# Shaping a minibinder against a bacterial DUF72 protein

The starting design is a helical minibinder of 65 residues, with no reliably predicted way of sitting on its target, a bacterial DUF72 domain-containing protein. All structures and binding outcomes here come from computation, not experiment.

Target: MASPKPVESHIGCSGWYYWHWKKTFYPEELPTHRWFKHYTGVFKTVELNAPFYRWPKPATVKNWRRNASPDFRYAIKVNQTITHEKRMIGTKKLVREFYTIAETLGKKMGCFLFQFPPSYRYTPSRLKTLVTQLDSAFRNAIEFRHKSWWRKSVYRAFEKAGLIFCSVSGPRLPEELVKTSDILYIRFHGRPKWYRHDYSDAELSKWADKIRGSGAREVWIFFNNDRDGYAIKNALRMEKLLLRKRGRV

Starting design: MSEELKGRIEFMYYSLYGEAVIEGDKPVPVEEAKKEGRRLFPHLSPSEIEEMEKFLEKLTKEYLG

Structure prediction before any mutation:
């Protein structure tokens, strides 16, 4: 009777500007200033990493909005001052200031990614800090690099606060889909080595099955295994897997 | 300089240049890349800083060539 709602998928790469994608993804004769347009012709989202290193100026964010197609959506990696230097201590004003990026991007704003270092181990105090500083009006994906955060008390707190627990495929981290929201956020870093893994069809199919079985309304997927164009190949394959298995009845 | 550190510096550089390309095709001046590298990798010894800065100069030259 009623058609199941399809999972709305936003699939792309972590970053878009890589010289080792020349000749494989970017045609050899394509000048570099045209690479972003080429990328947006293939993918409708990207995880921008420059903001992690350098807090963007308002003019920079306006250019991101201007240079993307109308249906393009950005995931924005939060500046390392917030996540790595201050580790969310006393950062409520900084987080609010960073959120102004979403106002400028408007409809092209997707998700904020707060990624923490491996030394950021779970404590009840740190969990409280996260859930009290982040505004649920925004899509907040949180990526941990220490296995201590994979615990049910964290999942329950994230669900209550409307935070997105970022699921990961990477070295020394649990290989599980964690759902704390109707929105999923997933990063593929490669394993056993960061950046250098070509995901097999079987590996990607297993993830696609978990996503479809999760009941999520929306999924954001970024491939960070950029070596030899693997991120491109794997993102395109995942796109096909999620589209084909959506039950075109 | 280790291959892992080199990869991190390279990733920083390419991320910054991607932002500059979006901002209208002006490359990041090499001195800005060096400043960001010193800020982002504050634990480097003076000789490691010199290696990083020479590597950033090489990347900038190849990028603009």
């Amino acid at each position: 009777m009623a058609s199941p709602k399809p999972v709305e998928s936003h699939i792309g790469c972590s970053g878009w500007y890589y010289w080792h994608w020349k000749k494989t993804f970017y045609p050899e004769e394509l000048p570099t200033h045209r690479w972003f347009k080429h990328y947006t012709g293939v993918f409708k989202t990207v995880e921008l990493n420059a903001p992690f290193y350098r807090w963007p100026k308002p003019a920079t964010v306006k250019n991101w909005r201007r240079n993307a197609s109308p249906d393009f959506r950005y995931a924005i990696k939060v500046n390392q001052t917030i996540t790595h230097e201050k580790r969310m201590i006393g950062t409520k004003k900084l987080v609010r200031e960073f959120y102004t990026i979403a106002e400028t991007l408007g409809k092209k704003m997707g998700c904020f990614l707060f990624q923490f270092p491996p030394s950021y181990r779970y404590t009840p105090s740190r969990l409280k800090t996260l859930v009290t500083q982040l505004d649920s009006a925004f899509r907040n994906a949180i990526e941990f690099r220490h296995k201590s955060w994979w615990r049910k008390s964290v999942y329950r707190a994230f669900e209550k606060a409307g935070l997105i627990f970022c699921s990961v495929s990477g070295p020394r981290l649990p290989e599980e889909l964690v759902k704390t929201s109707d929105i999923l956020y997933i990063r593929f870093h490669g394993r056993p080595k960061w950046y250098r893994h070509d995901y097999s069809d079987a590996e990607l199919s297993k993830w696609a099955d978990k996503i479809r079985g999760s009941g999520a309304r929306e999924v954001w997927i970024f491939f960070n295994n950029d070596r030899d164009g693997y991120a491109i190949k794997n993102a395109l394959r995942m796109e096909k897997l999620l589209l084909r298995k959506r039950g075109r009845v | 300089m280790s291959e892992e550190l080199k990869g991190r510096i390279e990733f920083m550089y390419y991320s910054l240049y991607g932002e500059a390309v979006i901002e209208g095709d002006k490359p990041v001046p090499v001195e800005e890349a060096k400043k960001e590298g010193r800020r982002l990798f504050p634990h480097l010894s003076p000789s490691e800083i010199e290696e990083m800065e020479k590597f950033l100069e090489k990347l900038t030259k190849e990028y603009l060539g």

Each design is made from, and compared with, the parent sequence, meaning the best so far. Mutations always refer to the binder.

## Helix 1 and its neighboring helices

Q: Does Y17Q compromise binding relative to the starting design?

A: No, it is a large predicted improvement and becomes the parent sequence. The binder now has a well-defined placement, with Q17 in helix 1 resting against target Y17. Glutamine may fit where a bulky ring cannot.

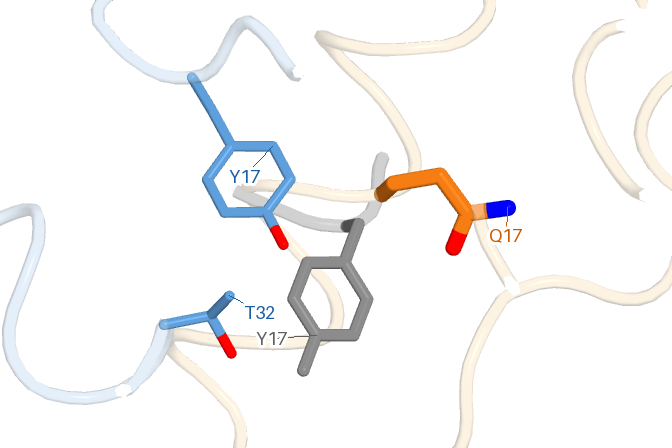
Y17Q near target Y17 and T32, with the old side chain gray, the new one orange and target residues blue. In every panel, a dashed line is a polar contact in that particular model; the text follows the consensus of the predictions, so the two can differ.

Q: I need a binder at least as good as the parent sequence. Does E4I+M12I clear that bar?

A: No, it is predicted to fall far short. In helix 1, isoleucine loses the hydrogen bond and packing that binder E4 makes with target W194, while binder I12 still meets target Y53. Either mutation could be responsible.

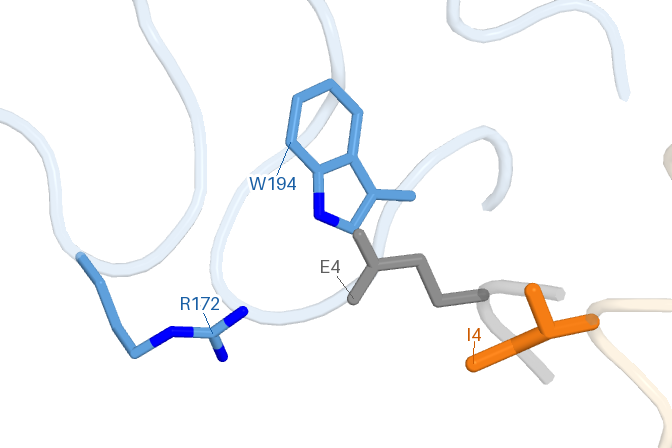
E4I near target R172 and W194.

Q: Before I order G18D+R39K, does it hurt binding?

A: Yes, predicted binding suffers greatly. Binder G18 only grazes target W16, whereas aspartate presses a charge against that ring. In helix 2, lysine keeps arginine's salt bridge to target E85 but loses contact with target Y53, Q80 and T81. This design alone cannot separate the effects.

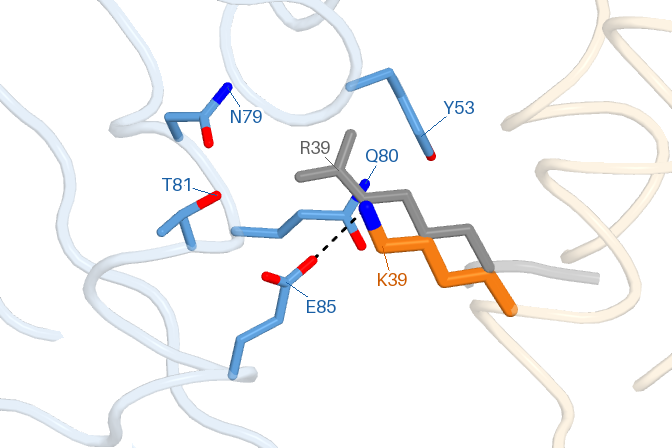
R39K near target Y53, Q80, T81 and E85.

Q: Does E62I+Y63W retain less affinity than the parent sequence?

A: Yes, it is predicted to retain less. In helix 3, position 62 loses its glancing contact with target W19. Binder W63 still touches that residue but lacks tyrosine's hydrogen bond and packing with target Y17. Both mutations may contribute.

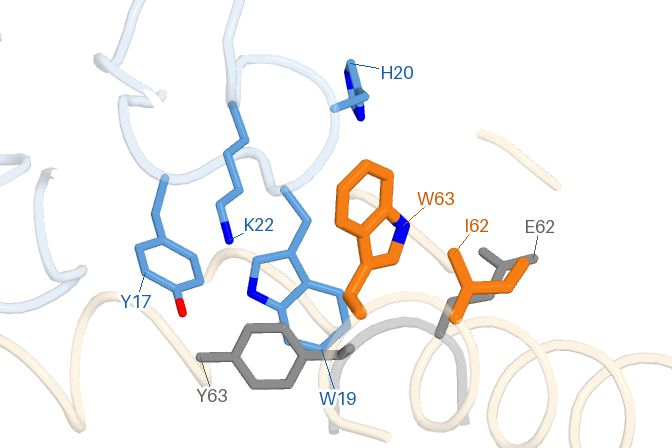
E62I+Y63W near target Y17, W19 and H20.

Q: How does E3F+R39K compare with the parent sequence?

A: It matches it closely in predicted affinity and is not carried forward. Binder F3, early in helix 1, trades a salt bridge with target R196 for packing. Binder K39 keeps the bridge to target E85 without arginine's hydrogen bonds to target T81 and the Y53 backbone. Lysine thus seems tolerable, implicating G18D in the earlier loss.

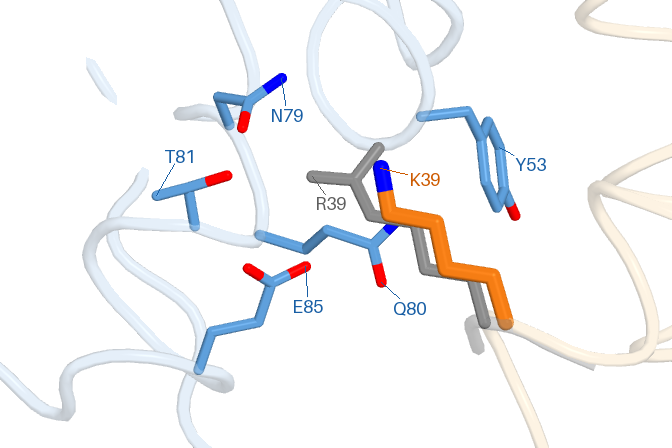
R39K beside target Y53, Q80, T81 and E85.

## Along the face of helix 1

Q: By your best estimate, does I22E strengthen, weaken or preserve binding?

A: It preserves predicted binding, and the parent sequence stays. Glutamate keeps isoleucine's packing against target W16 and F36 and adds a hydrogen bond to target N67, while binder E19 loses target W64. These changes may cancel.

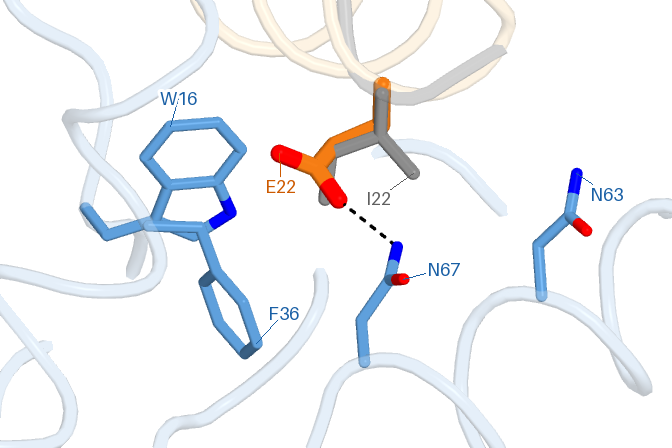
I22E near target W16, F36 and N67.

Q: Does S15V compromise binding?

A: Yes, severely, according to the prediction. Binder S15 nestles against target N49 and Y53. Valine also reaches target A50, but binder E3 and E4 lose their hold on target R196 and W194. A branched side chain may shift the helix.

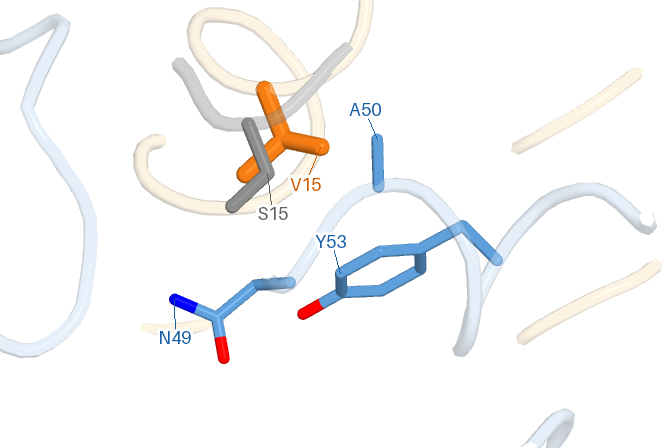
S15V near target N49, A50 and Y53.

Q: Is S15F at least as good as the parent sequence?

A: No, its predicted binding falls far short. The binder can no longer be placed reliably, so its contacts are unknown. A phenyl ring is plausibly too large for serine's spot beside target N49 and Y53.

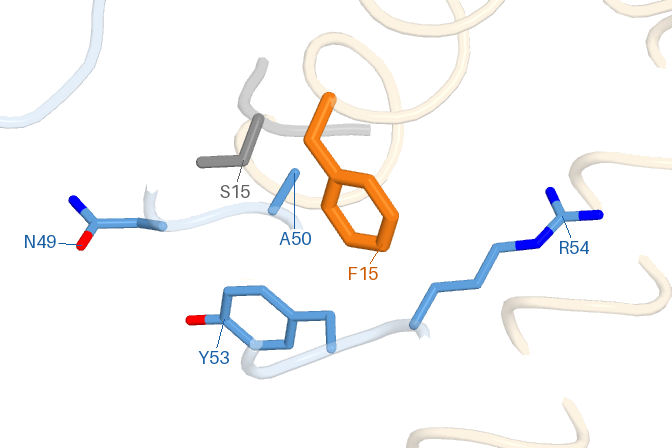
S15F near target N49, A50, Y53 and R54.

Q: Before S15M goes on the order sheet, does it hurt binding?

A: Yes, modelled binding suffers badly. Methionine touches target A50 and Y53 but leaves N49, and binder E4 and R8 lose target W194 and Y195. Even a flexible replacement fares poorly, suggesting a size limit.

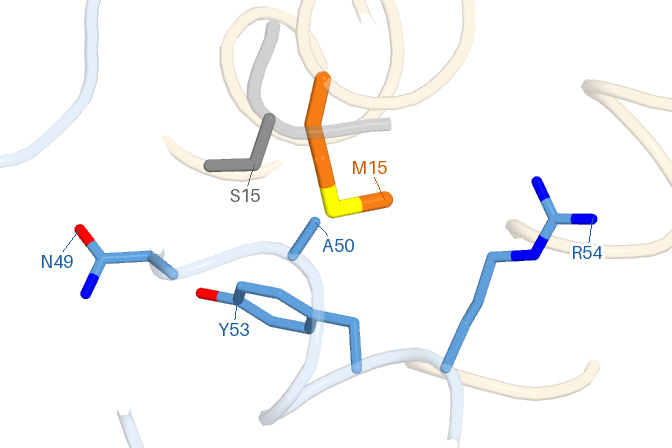
S15M near target N49, A50, Y53 and R54.

Q: Does E3Y retain less affinity than the parent sequence?

A: No, computed affinity is about the same, and binder E3 stays. Tyrosine lies against target R196 in place of the salt bridge. Aromatic rings pair well with arginine, which may explain why phenylalanine is also tolerated.

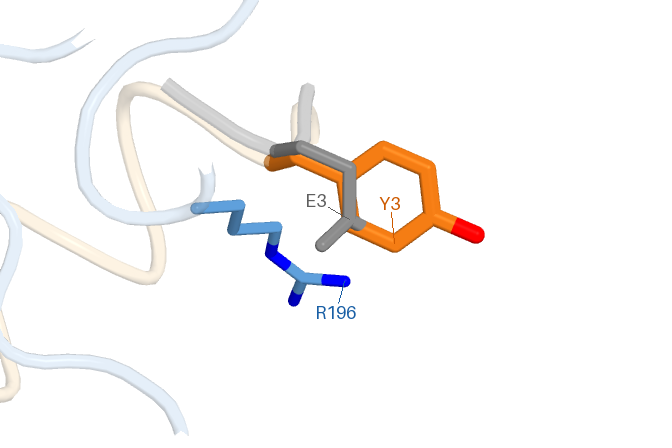
E3Y beside target R196.

Q: How does L16N+R39K compare in affinity with the parent sequence?

A: It is predicted to fall far below it. In the parent, binder L16 leans on target R54 and binder R39 bridges to target E85; this design has no dependable placement. Since R39K is tolerated alongside E3F, swapping leucine for polar asparagine is the likelier cause.

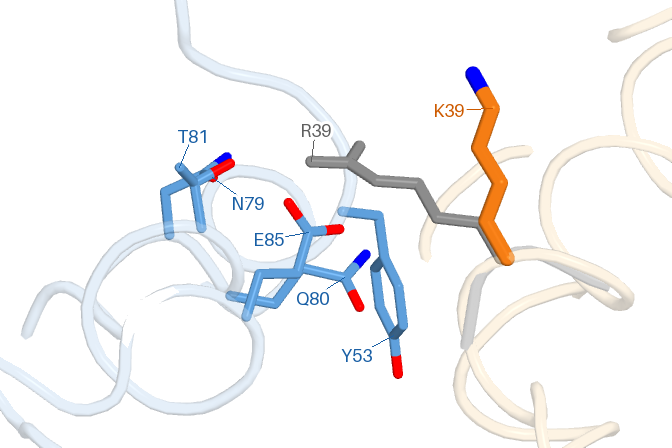
R39K, overlaid on the parent's pose, near target Y53, Q80, T81 and E85.

Q: Would you expect Q17W to strengthen, weaken or preserve binding?

A: It greatly weakens predicted binding. Tryptophan touches target Y17 as glutamine does, so the contacts do not explain the drop. Together with the starting tyrosine, it suggests that large rings suit this position poorly.

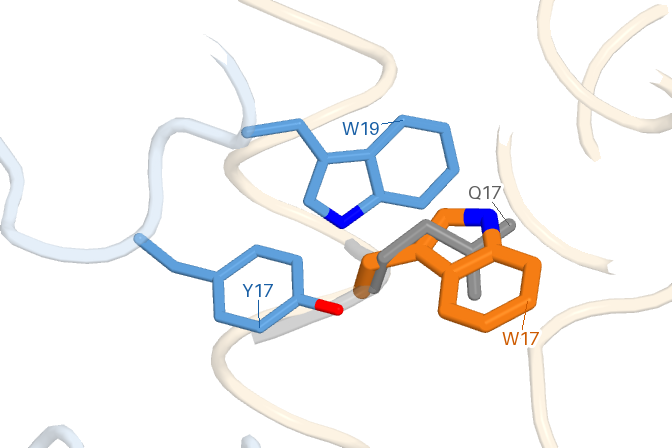
Q17W near target Y17 and W19.

## Around target Y53

Q: Does M12V compromise binding relative to the parent sequence?

A: Yes, the predicted loss is large. Valine still meets target Y53, but binder E4 loses its hydrogen bond to target W194, and binder R8 and S15 lose target Y195 and N49. Methionine's long, unbranched chain may position the helix better, which would also fit the E4I+M12I result.

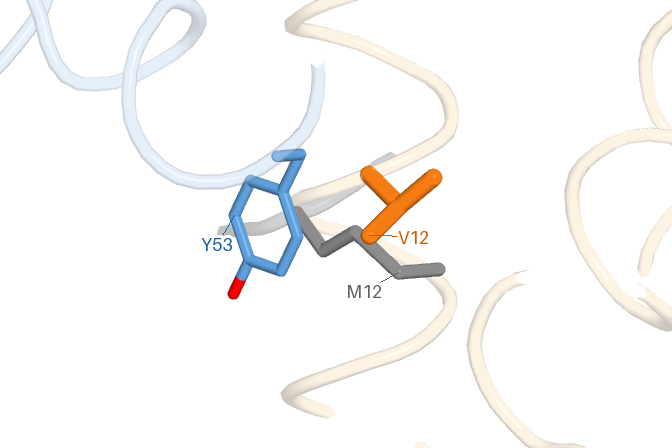
M12V beside target Y53.

Q: I need to at least match the parent sequence. Does L40A manage that?

A: Yes, it surpasses it in predicted binding and is carried forward. In helix 2, leucine touches target F52 and Y53, while alanine touches only Y53. Less bulk may ease crowding, but the contacts do not explain the gain: hydrogen bonds to target W194 and W64 disappear, and binder R8 nears the like-charged target R145.

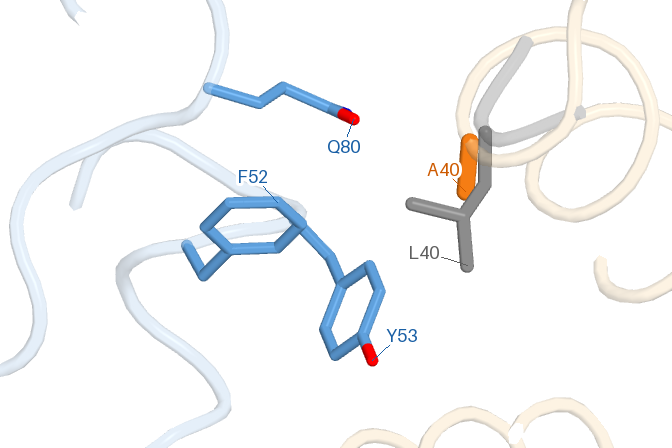
L40A near target F52, Y53 and Q80.

## Around the target's aromatic stretch, W16 to W19

Q: Before I order Y63V, does it hurt binding?

A: No, it is predicted to be essentially neutral, and the parent sequence stays. Valine keeps contact with target W19 but gives up the hydrogen bond and packing with target Y17, which therefore seem dispensable.

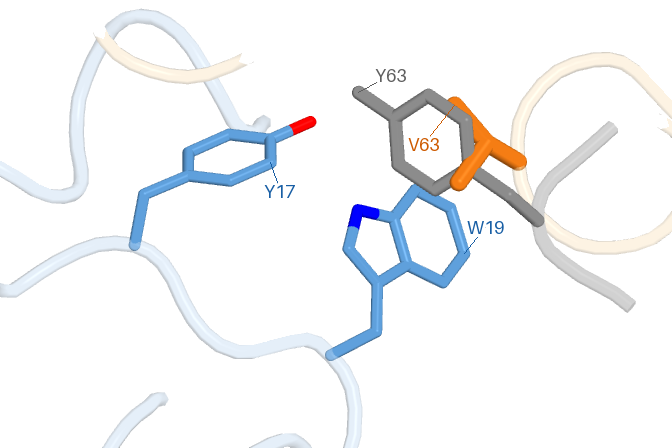
Y63V near target Y17 and W19.

Q: Does F11K+I22M retain less affinity than the parent sequence?

A: No, it holds more predicted affinity and becomes the parent sequence. Binder F11 only packs, against target S14, Y18, N49 and Y195. Lysine keeps the Y195 contact, hydrogen-bonds to target Y18 and N224, and forms a salt bridge with target D226, engaging polar groups that a phenyl ring cannot satisfy. Binder M22 keeps target W16 and F36, reaches W64 and N67, and hydrogen-bonds through its backbone to target N63. Neither mutation can be credited alone.

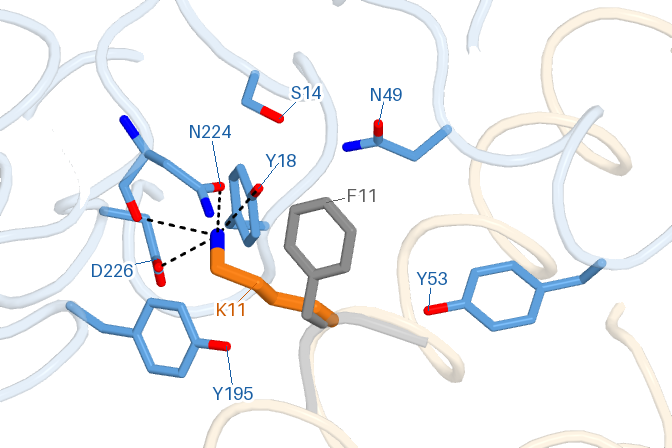
F11K near target Y18, Y195, N224 and D226.

Q: How does Y14L+E62V compare with the parent sequence?

A: It matches it closely in modelled affinity and is not kept. In helix 1, leucine covers target Y17, Y18 and W19 as tyrosine does. Binder position 62 loses its backbone hydrogen bond to target W19, and binder Y63 leaves target Y17. New packing by binder Y13 and L64 against target W19 may compensate.

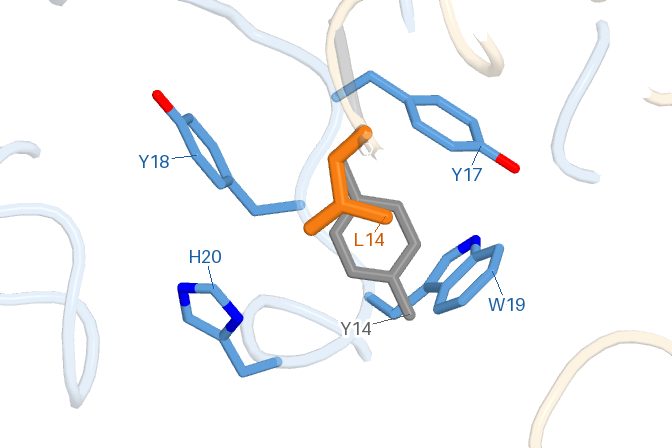
Y14L near target Y17, Y18, W19 and H20.

## The whole interface

The best design is Y17Q+L40A+F11K+I22M. It has a confidently modelled interface and is predicted to bind far better than the start.

Its sequence: MSEELKGRIEKMYYSLQGEAVMEGDKPVPVEEAKKEGRRAFPHLSPSEIEEMEKFLEKLTKEYLG

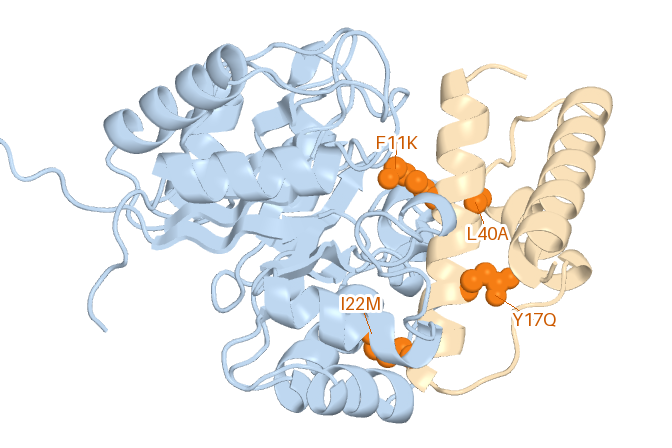
The final complex, with the target pale blue, the binder pale orange and side chains that differ from the start as orange spheres.

The predictions favor an interface carried by binder helix 1, with long, unbranched M12, small S15, hydrophobic L16, slim Q17 and probably glycine at 18. They also favor, as a pair, positively charged K11 facing target D226 and flexible M22 among the target's aromatic rings. Helix 2 does better with small A40, and offers salt bridges from binder E32 and E36 to target R54 and from binder R39 to target E85. Binder positions 3, 14 and 62 appear more forgiving, and 63 accepts valine.

In the binder, the predictions argue against valine at 12, larger side chains at 15 and big rings at 17. G18D, L16N, E4I+M12I and E62I+Y63W also look best avoided, although that evidence comes from paired mutations.